The starting design was an antibody Fv set against a largely helical face of a DUF86 domain-containing protein from Bacteroidales. All structures and effects on binding described here were computed, and none was measured.

Target sequence: MSYNKELAINILKQIEKAILLIQNRTLEIHSASDFLTNPDNVEKLDAACMQFIAIGESLKGLDKVTNKELLSTDSNIPWSRIMGLRDIIAHHYFDIDAEEIWWIIENELEPLLKAVQAFIHKLSL

Starting design: VH: QVQLVQSGAEVKKPGASVKVSCKAFGYDVVDYAIHWVRQAPGQGLEWVGWIVFSSGNTRYAQKFQGRVTMTRDTSISTAYMELSRLRSDDTAVYYCARGATEYSGSAFAYWGQGTMVTVSS VL: DIQMTQSPSSVSASVGDRVTIACQASQSVVKSLNWYQQRPGKAPQLLIYKASKLQSGVPSRFSGSGSGTDFTLTINSLQPEDFATYYCQQSLSAPFTFGGGTKLEIK

Predicted structure:
Amino acid sequence: MSYNKELAINILKQIEKAILLIQNRTLEIHSASDFLTNPDNVEKLDAACMQFIAIGESLKGLDKVTNKELLSTDSNIPWSRIMGLRDIIAHHYFDIDAEEIWWIIENELEPLLKAVQAFIHKLSL
Amino acid sequence: QVQLVQSGAEVKKPGASVKVSCKAFGYDVVDYAIHWVRQAPGQGLEWVGWIVFSSGNTRYAQKFQGRVTMTRDTSISTAYMELSRLRSDDTAVYYCARGATEYSGSAFAYWGQGTMVTVSS
Amino acid sequence: DIQMTQSPSSVSASVGDRVTIACQASQSVVKSLNWYQQRPGKAPQLLIYKASKLQSGVPSRFSGSGSGTDFTLTINSLQPEDFATYYCQQSLSAPFTFGGGTKLEIK
């Protein structure tokens, strides 16, 4: 690997922290409808969206730092879909898309976390 | 172009199992889920469940919980639905379906041709 | 589970007519409501998603409206190929339930 591993690890740790924050904040959410039931849960939806924007930006930065050589080694993660979350959230912000945010939390977030953790371990050796 | 191709018709006896396949073409399967929807003769549409290609995560409608198993093989872009302990009211056309975009995943724009499963004694 | 109720269950109409089909959800689905056309012996085809967005390749005589619990599919100036069964479906929360269908028959 011919890129700055220390910088890549720092970016990965920021992504890991953002994922864990979403998971912790949404422990009580069990459906897309749950996000919409009261103002406190709408705040959780908004907070998750902000973290997903940050995750998408950080993944784009990681690809740049690693010359696109790190993320591509795990072909089971939908990297381009996850990186595109920023544009989707910004485009749909006023037309709340709780269904899409919950889909990602329910189905994609834990696999993403495990992939990020595996990359941190791999690069720390 | 996006295409979903399903396995052929099946005739089964009550108590047996059936496994229907759905092979995907024309897109990156890790960005999407495959949903399964069935239709009994002369009846409406009934959602059975989904499988997420990337993670293998599944969700099943409650009435199928314990009898349905969905799997996938990413290397051949194929999803499977297995329904066990078949009974006559499981007679239906079983469709696989994919969402319109990776961000409108539960609006089903692409459908397989359907697989007729007939359960008779 | 979110129950989807369609009305009418069938309607007879002539080529050139304007037809509306109603769909009601048992709780708000916001705009997560989709419409499908199914011709006999064929798989369903997506017409409208997110209540009002026309799927690529669908003629502009189809339109959708509504939000929350009450939704409408409108077909302006019916064509011979429009005689089919129409389904609504909510996509907010699993299980992604369908309405009972509306059969549009030629008069």

Binder residues are marked HC (heavy chain) or LC (light chain), and unmarked residues belong to the target. Numbering runs sequentially along each chain and follows no antibody scheme.

HC A33, HC W50 and HC V52 gathered around the target's W103, while CDR-H2 also reached P78, N107 and P111 and formed a salt bridge from HC R59 to E106. HC D31, HC E102 and HC Y103 lay against R81. In the light chain, LC S32 hydrogen-bonded to E99, LC K50 paired with D97, and CDR-L3 met A32 and S33. Each variant was built on and compared with the best design so far, called the incumbent.

The first variant combined HC A33V and HC Y103F. The alanine, in CDR-H1, rested on W103. The tyrosine, in CDR-H3, lay against R81, L85 and I88 and hydrogen-bonded to the R81 backbone. Predicted affinity fell sharply. No reliable binding pose emerged, so neither swap could be singled out, although crowding at W103 and loss of the tyrosine hydroxyl were both plausible causes.

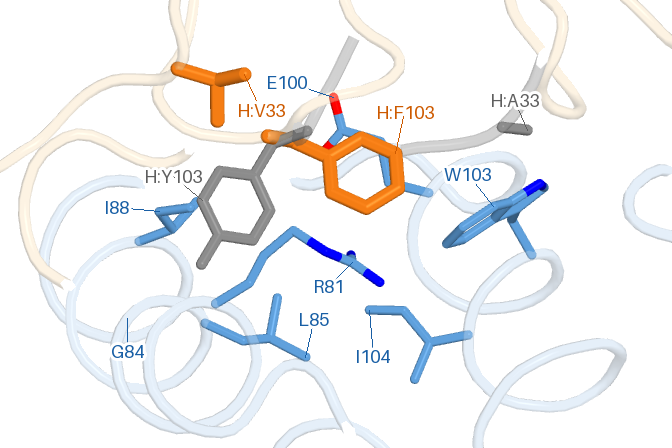
HC Y103F and HC A33V near R81, L85, I88 and W103, with old side chains in gray, new ones in orange and target residues in blue. Only one of the repeated predictions is pictured each time, with dashes for its possible hydrogen bonds; the discussion ignores those that don't recur across predictions.

In CDR-H2, HC S54T and HC S55I replaced a serine that touched P78 and another that touched P111 and hydrogen-bonded to the N107 backbone. This variant was a much poorer predicted binder and could not be placed on the target with confidence. Adjacent β-branched side chains may have suited the loop badly, but their effects were not separated.

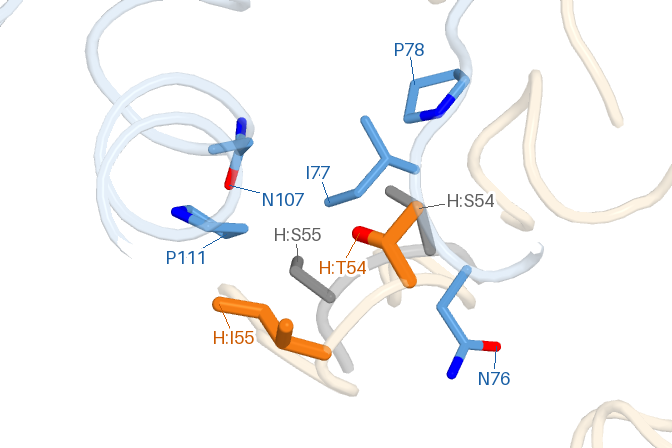
HC S54T and HC S55I, overlaid on the earlier design's pose, beside P78, N107 and P111.

LC S93D changed a CDR-L3 serine that hydrogen-bonded to the backbone and side chain of S33. The swap was predicted to strengthen binding greatly, and the variant became the incumbent. Aspartate kept those bonds and also engaged the backbone of A32. Because A32 and S33 begin a helix, where exposed amide groups favor a negative charge, the carboxylate probably served as a helix cap.

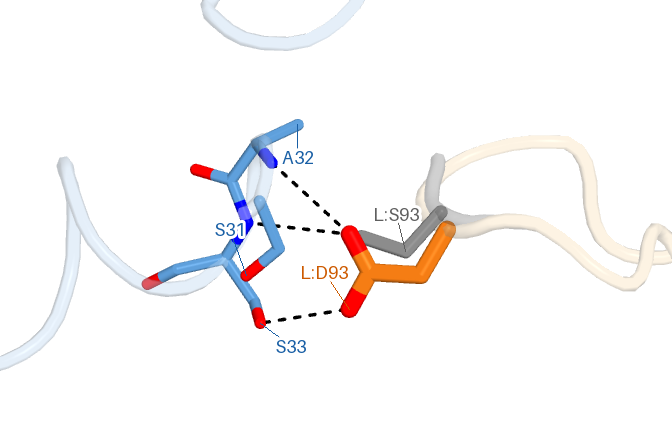
LC S93D beside the target's S31, A32 and S33.

HC S106R lengthened a CDR-H3 residue that had no stable contact with the target. Predicted affinity increased, and the swap was carried forward. The arginine lay along E99 and W103 and formed a salt bridge with E100, although HC S54 loosened from P78. A long, positively charged side chain apparently reached an acidic patch that serine could not.

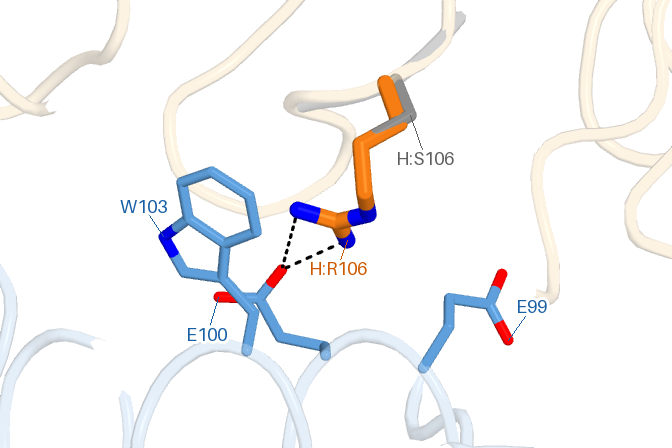
HC S106R with E99, E100 and W103.

LC D93G removed the side chain that bonded to A32 and S33. The result was a far poorer predicted binder, and the incumbent stood. Glycine made no lasting target contact, and a new salt bridge from HC R106 to E99 did not compensate, consistent with an important role for the proposed cap.

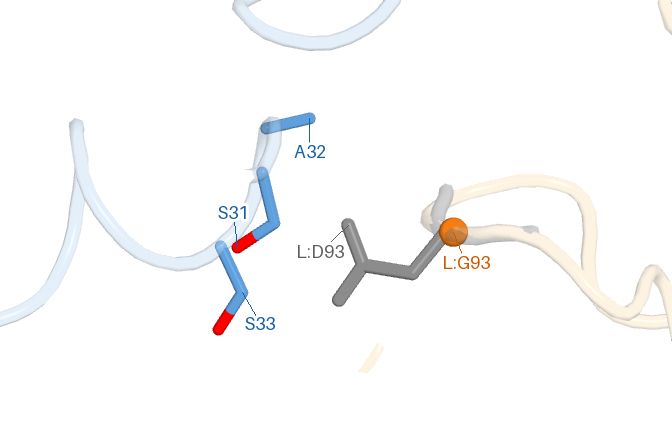
LC D93G next to the target's S31, A32 and S33.

HC R106G took away the arginine that met E99, E100 and W103. This was expected to reduce affinity severely, so arginine stayed. Glycine did not engage the target, and LC D93 lost its close fit against S33. Beyond the missing contacts, added flexibility in CDR-H3 may have contributed.

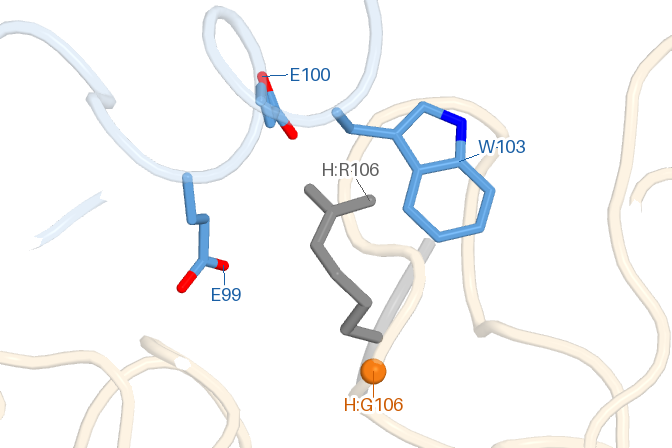
HC R106G alongside E99, E100 and W103.

HC R106H exchanged the same arginine, with its salt bridge to E100, for histidine. Predicted affinity decreased, though less than with glycine, and the swap was not kept. Histidine still leaned on E99 and W103 but formed no salt bridge, and HC Y103 lost a contact with G84. Taken together, the residues tried here suggested that both bulk and positive charge mattered.

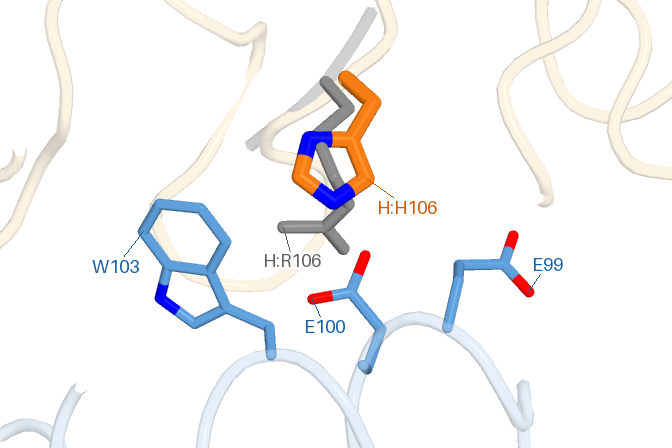
HC R106H shown with E99, E100 and W103.

HC S55Q altered a CDR-H2 serine that by now only grazed N107 and P111. Predicted binding was essentially unchanged, and the incumbent remained. Glutamine hydrogen-bonded to the N76 backbone and rested on P111, while HC R106 gained a salt bridge with E99. The cost of ordering a flexible polar side chain may have offset these additions.

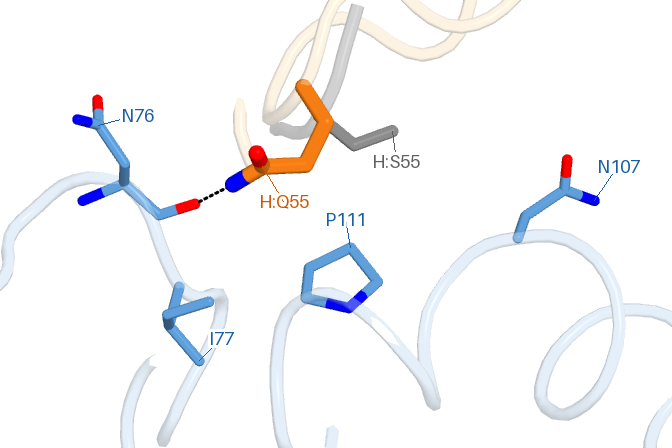
HC S55Q among N76, I77, N107 and P111.

The next variant paired HC D28N, at a CDR-H1 position with no persistent target contact, with HC S54G, at a serine that brushed N76 and P78. It was a better predicted binder, and both swaps entered the incumbent. HC N28 stayed clear of the target and HC G54 only skimmed N76, but HC W50 gained a hydrogen bond to N107. Glycine may have let CDR-H2 settle, or losing a negative charge may have helped near an acidic surface. Neither swap was tested alone.

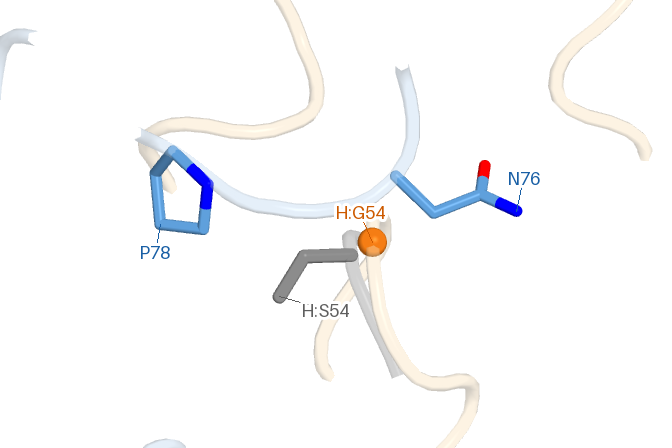
HC S54G near N76 and P78.

HC V52F and HC Y103N were made together. The valine sat against W103 and N107, and the tyrosine spanned R81, G84, L85 and I88, with hydrogen bonds to the backbone of that helix. The pair was predicted to weaken binding drastically and was set aside. With no dependable pose, the cause remained uncertain: phenylalanine may have been too large for its site, and asparagine too small and polar to cover the helix.

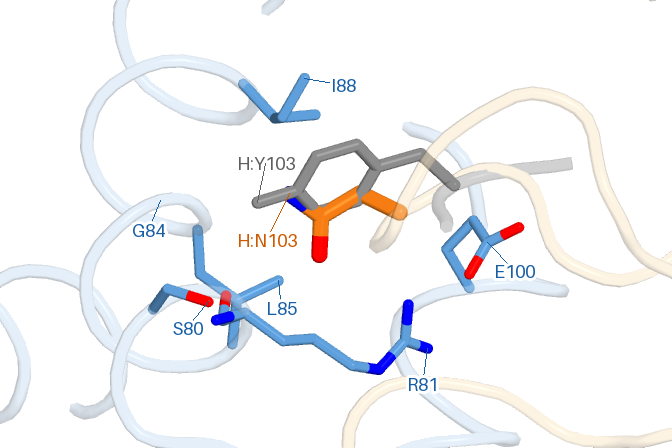
HC Y103N with R81, G84, L85 and I88.

HC A33M enlarged the alanine on W103, while LC S32Y replaced the CDR-L1 serine bonded to E99. Predicted affinity dropped steeply, and neither was retained. Methionine still touched W103, and tyrosine met D97 and E99, hydrogen-bonding to the former. HC D31 and HC R106 also gained contacts. However, HC W50 came off W103, LC K50 lost a salt bridge with E99, and LC D93 fitted less closely against S33. The larger side chains probably displaced better interactions than they supplied.

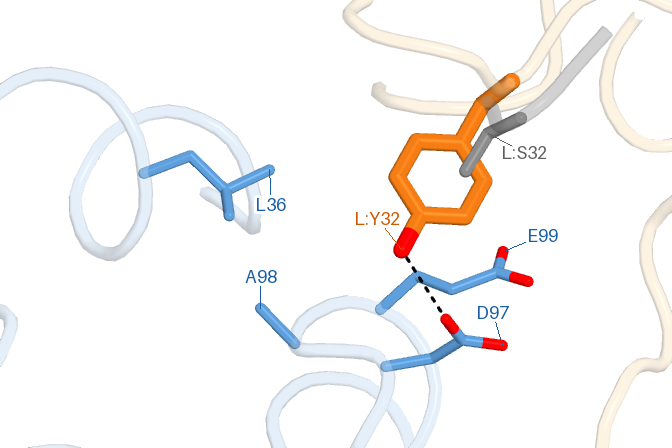
LC S32Y near L36, D97, A98 and E99.

LC D93L put a hydrophobic residue in place of the aspartate bonded to A32 and S33. The swap was expected to reduce affinity greatly and was discarded. Leucine made only glancing contact with S31, and HC W50 lost its hold on N107, although HC V30 gained contact with P78 and HC R106 with E99. Alongside the serine and glycine results, this suggested that the site rewarded hydrogen-bond acceptors and had little use for bulk alone.

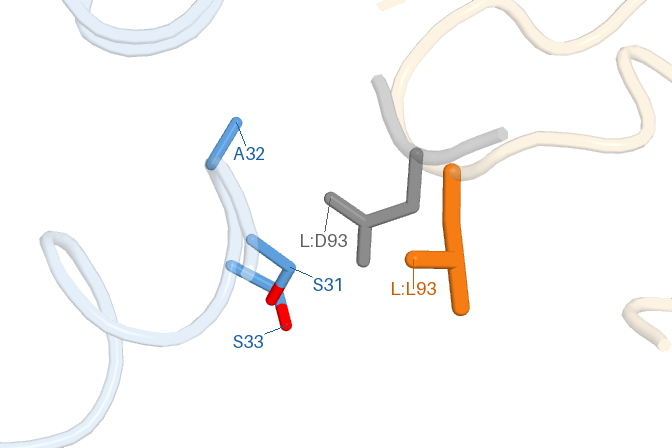
LC D93L beside the target's S31, A32 and S33.

HC A109G in CDR-H3 and LC F96L in CDR-L3 trimmed residues that had no regular contact with the target. Together they were predicted to strengthen binding, and this variant became the incumbent. Neither new residue engaged the target, but LC S91 gained a hydrogen bond to E99, and LC L92 and HC R106 closed in on the same glutamate. The benefit was probably indirect, through repositioning of the loops, and could not be assigned to either swap.

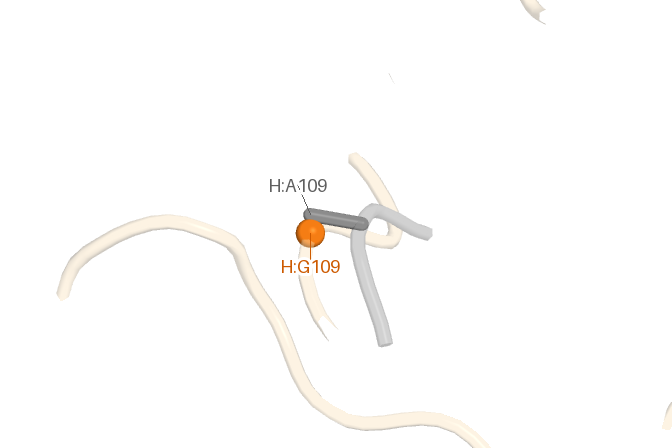
HC A109G, with no target residue near enough to be drawn.

LC K53L changed a CDR-L2 lysine that lightly touched H92. Predicted affinity stayed about level, and lysine was kept. Leucine made no sustained contact, suggesting that this peripheral position contributed little.

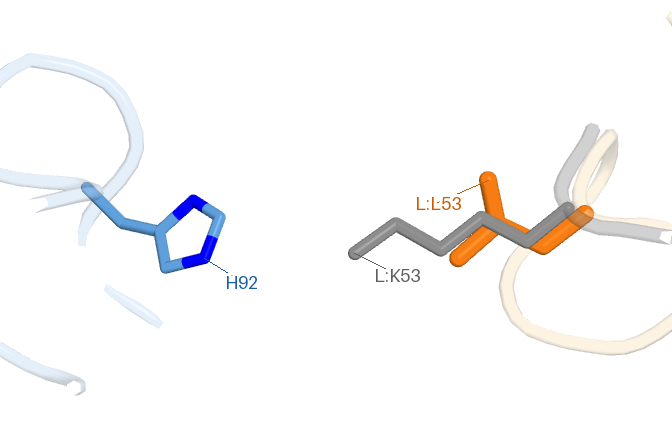
LC K53L and the target's H92.

HC E102P replaced a CDR-H3 glutamate that lay against R81 and hydrogen-bonded to it through the binder's backbone. The variant was a comparable predicted binder and did not displace the incumbent. Proline preserved both interactions, implying that the glutamate's charge was dispensable.

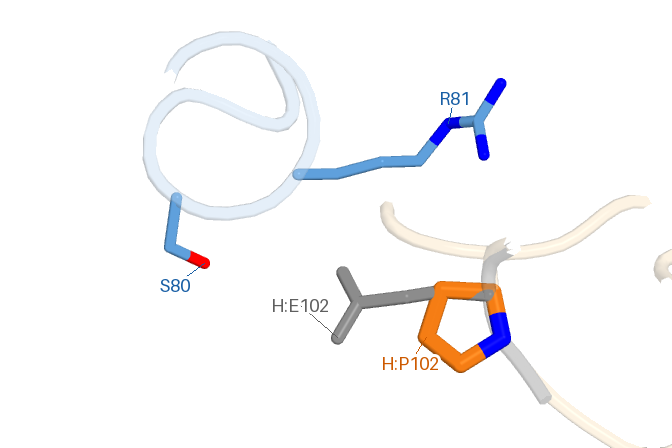
HC E102P next to S80 and R81.

HC E102W changed the same glutamate at R81 and was joined by LC S91Y, at the CDR-L3 serine bonded to E99. The combination was predicted to weaken binding and was not adopted. Tryptophan kept the R81 contacts and extended to G84 and I88, but HC Y103 lost its grip on R81. LC Y91 touched E99 without a hydrogen bond, and HC R106 traded its salt bridge with E99 for a bond to that residue's backbone. Either new ring could have disturbed a well-placed neighbor.

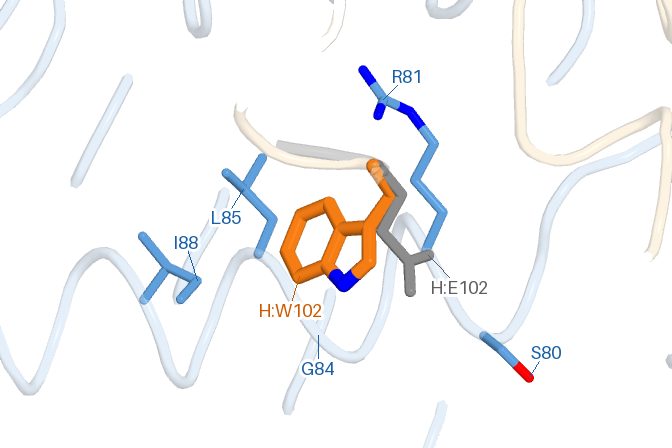
HC E102W with R81, G84, L85 and I88.

The best design overall carried HC D28N, HC S54G, HC S106R, HC A109G, LC S93D and LC F96L. It was a far better predicted binder than the starting design, and its interface was modelled with confidence.

Final design: VH: QVQLVQSGAEVKKPGASVKVSCKAFGYNVVDYAIHWVRQAPGQGLEWVGWIVFGSGNTRYAQKFQGRVTMTRDTSISTAYMELSRLRSDDTAVYYCARGATEYSGRAFGYWGQGTMVTVSS VL: DIQMTQSPSSVSASVGDRVTIACQASQSVVKSLNWYQQRPGKAPQLLIYKASKLQSGVPSRFSGSGSGTDFTLTINSLQPEDFATYYCQQSLDAPLTFGGGTKLEIK

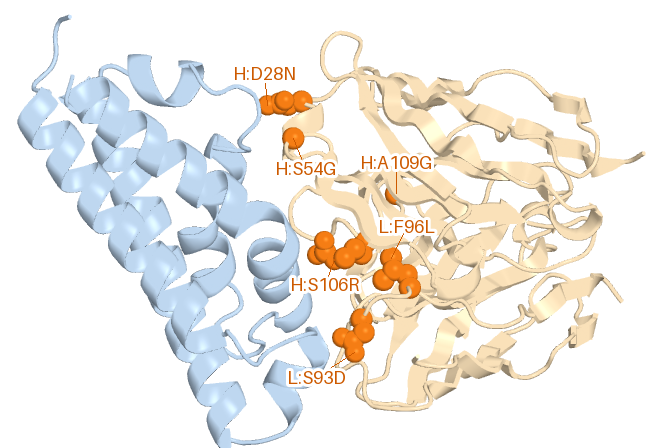
The whole final complex, with the target in pale blue, the binder in pale orange and side chains that differ from the start as orange spheres.

Against this target, the predictions most clearly favored an aspartate at LC 93, facing the start of the helix at A32 and S33, and a long cationic side chain at HC 106, reaching E99, E100 and W103. The favored interface also kept small hydrogen-bonding serines at LC 32 and LC 91 around E99, and basic residues at LC 50 and HC 59 opposite D97 and E106. Its hydrophobic contacts centered on HC A33, HC W50 and HC V52 around W103, and on HC Y103 across R81, L85 and I88. Support for these retained residues came only from combined swaps or from the modelled contacts.

Smaller residues at HC 54, HC 109 and LC 96 accompanied predicted gains, always as part of a pair, whereas HC S55Q, HC E102P and LC K53L made little difference. The predictions disfavored removing the charge at LC 93 or HC 106, as well as combinations that replaced HC Y103, put β-branched residues at HC 54 and HC 55, or added bulk at the small residues already touching W103 and E99.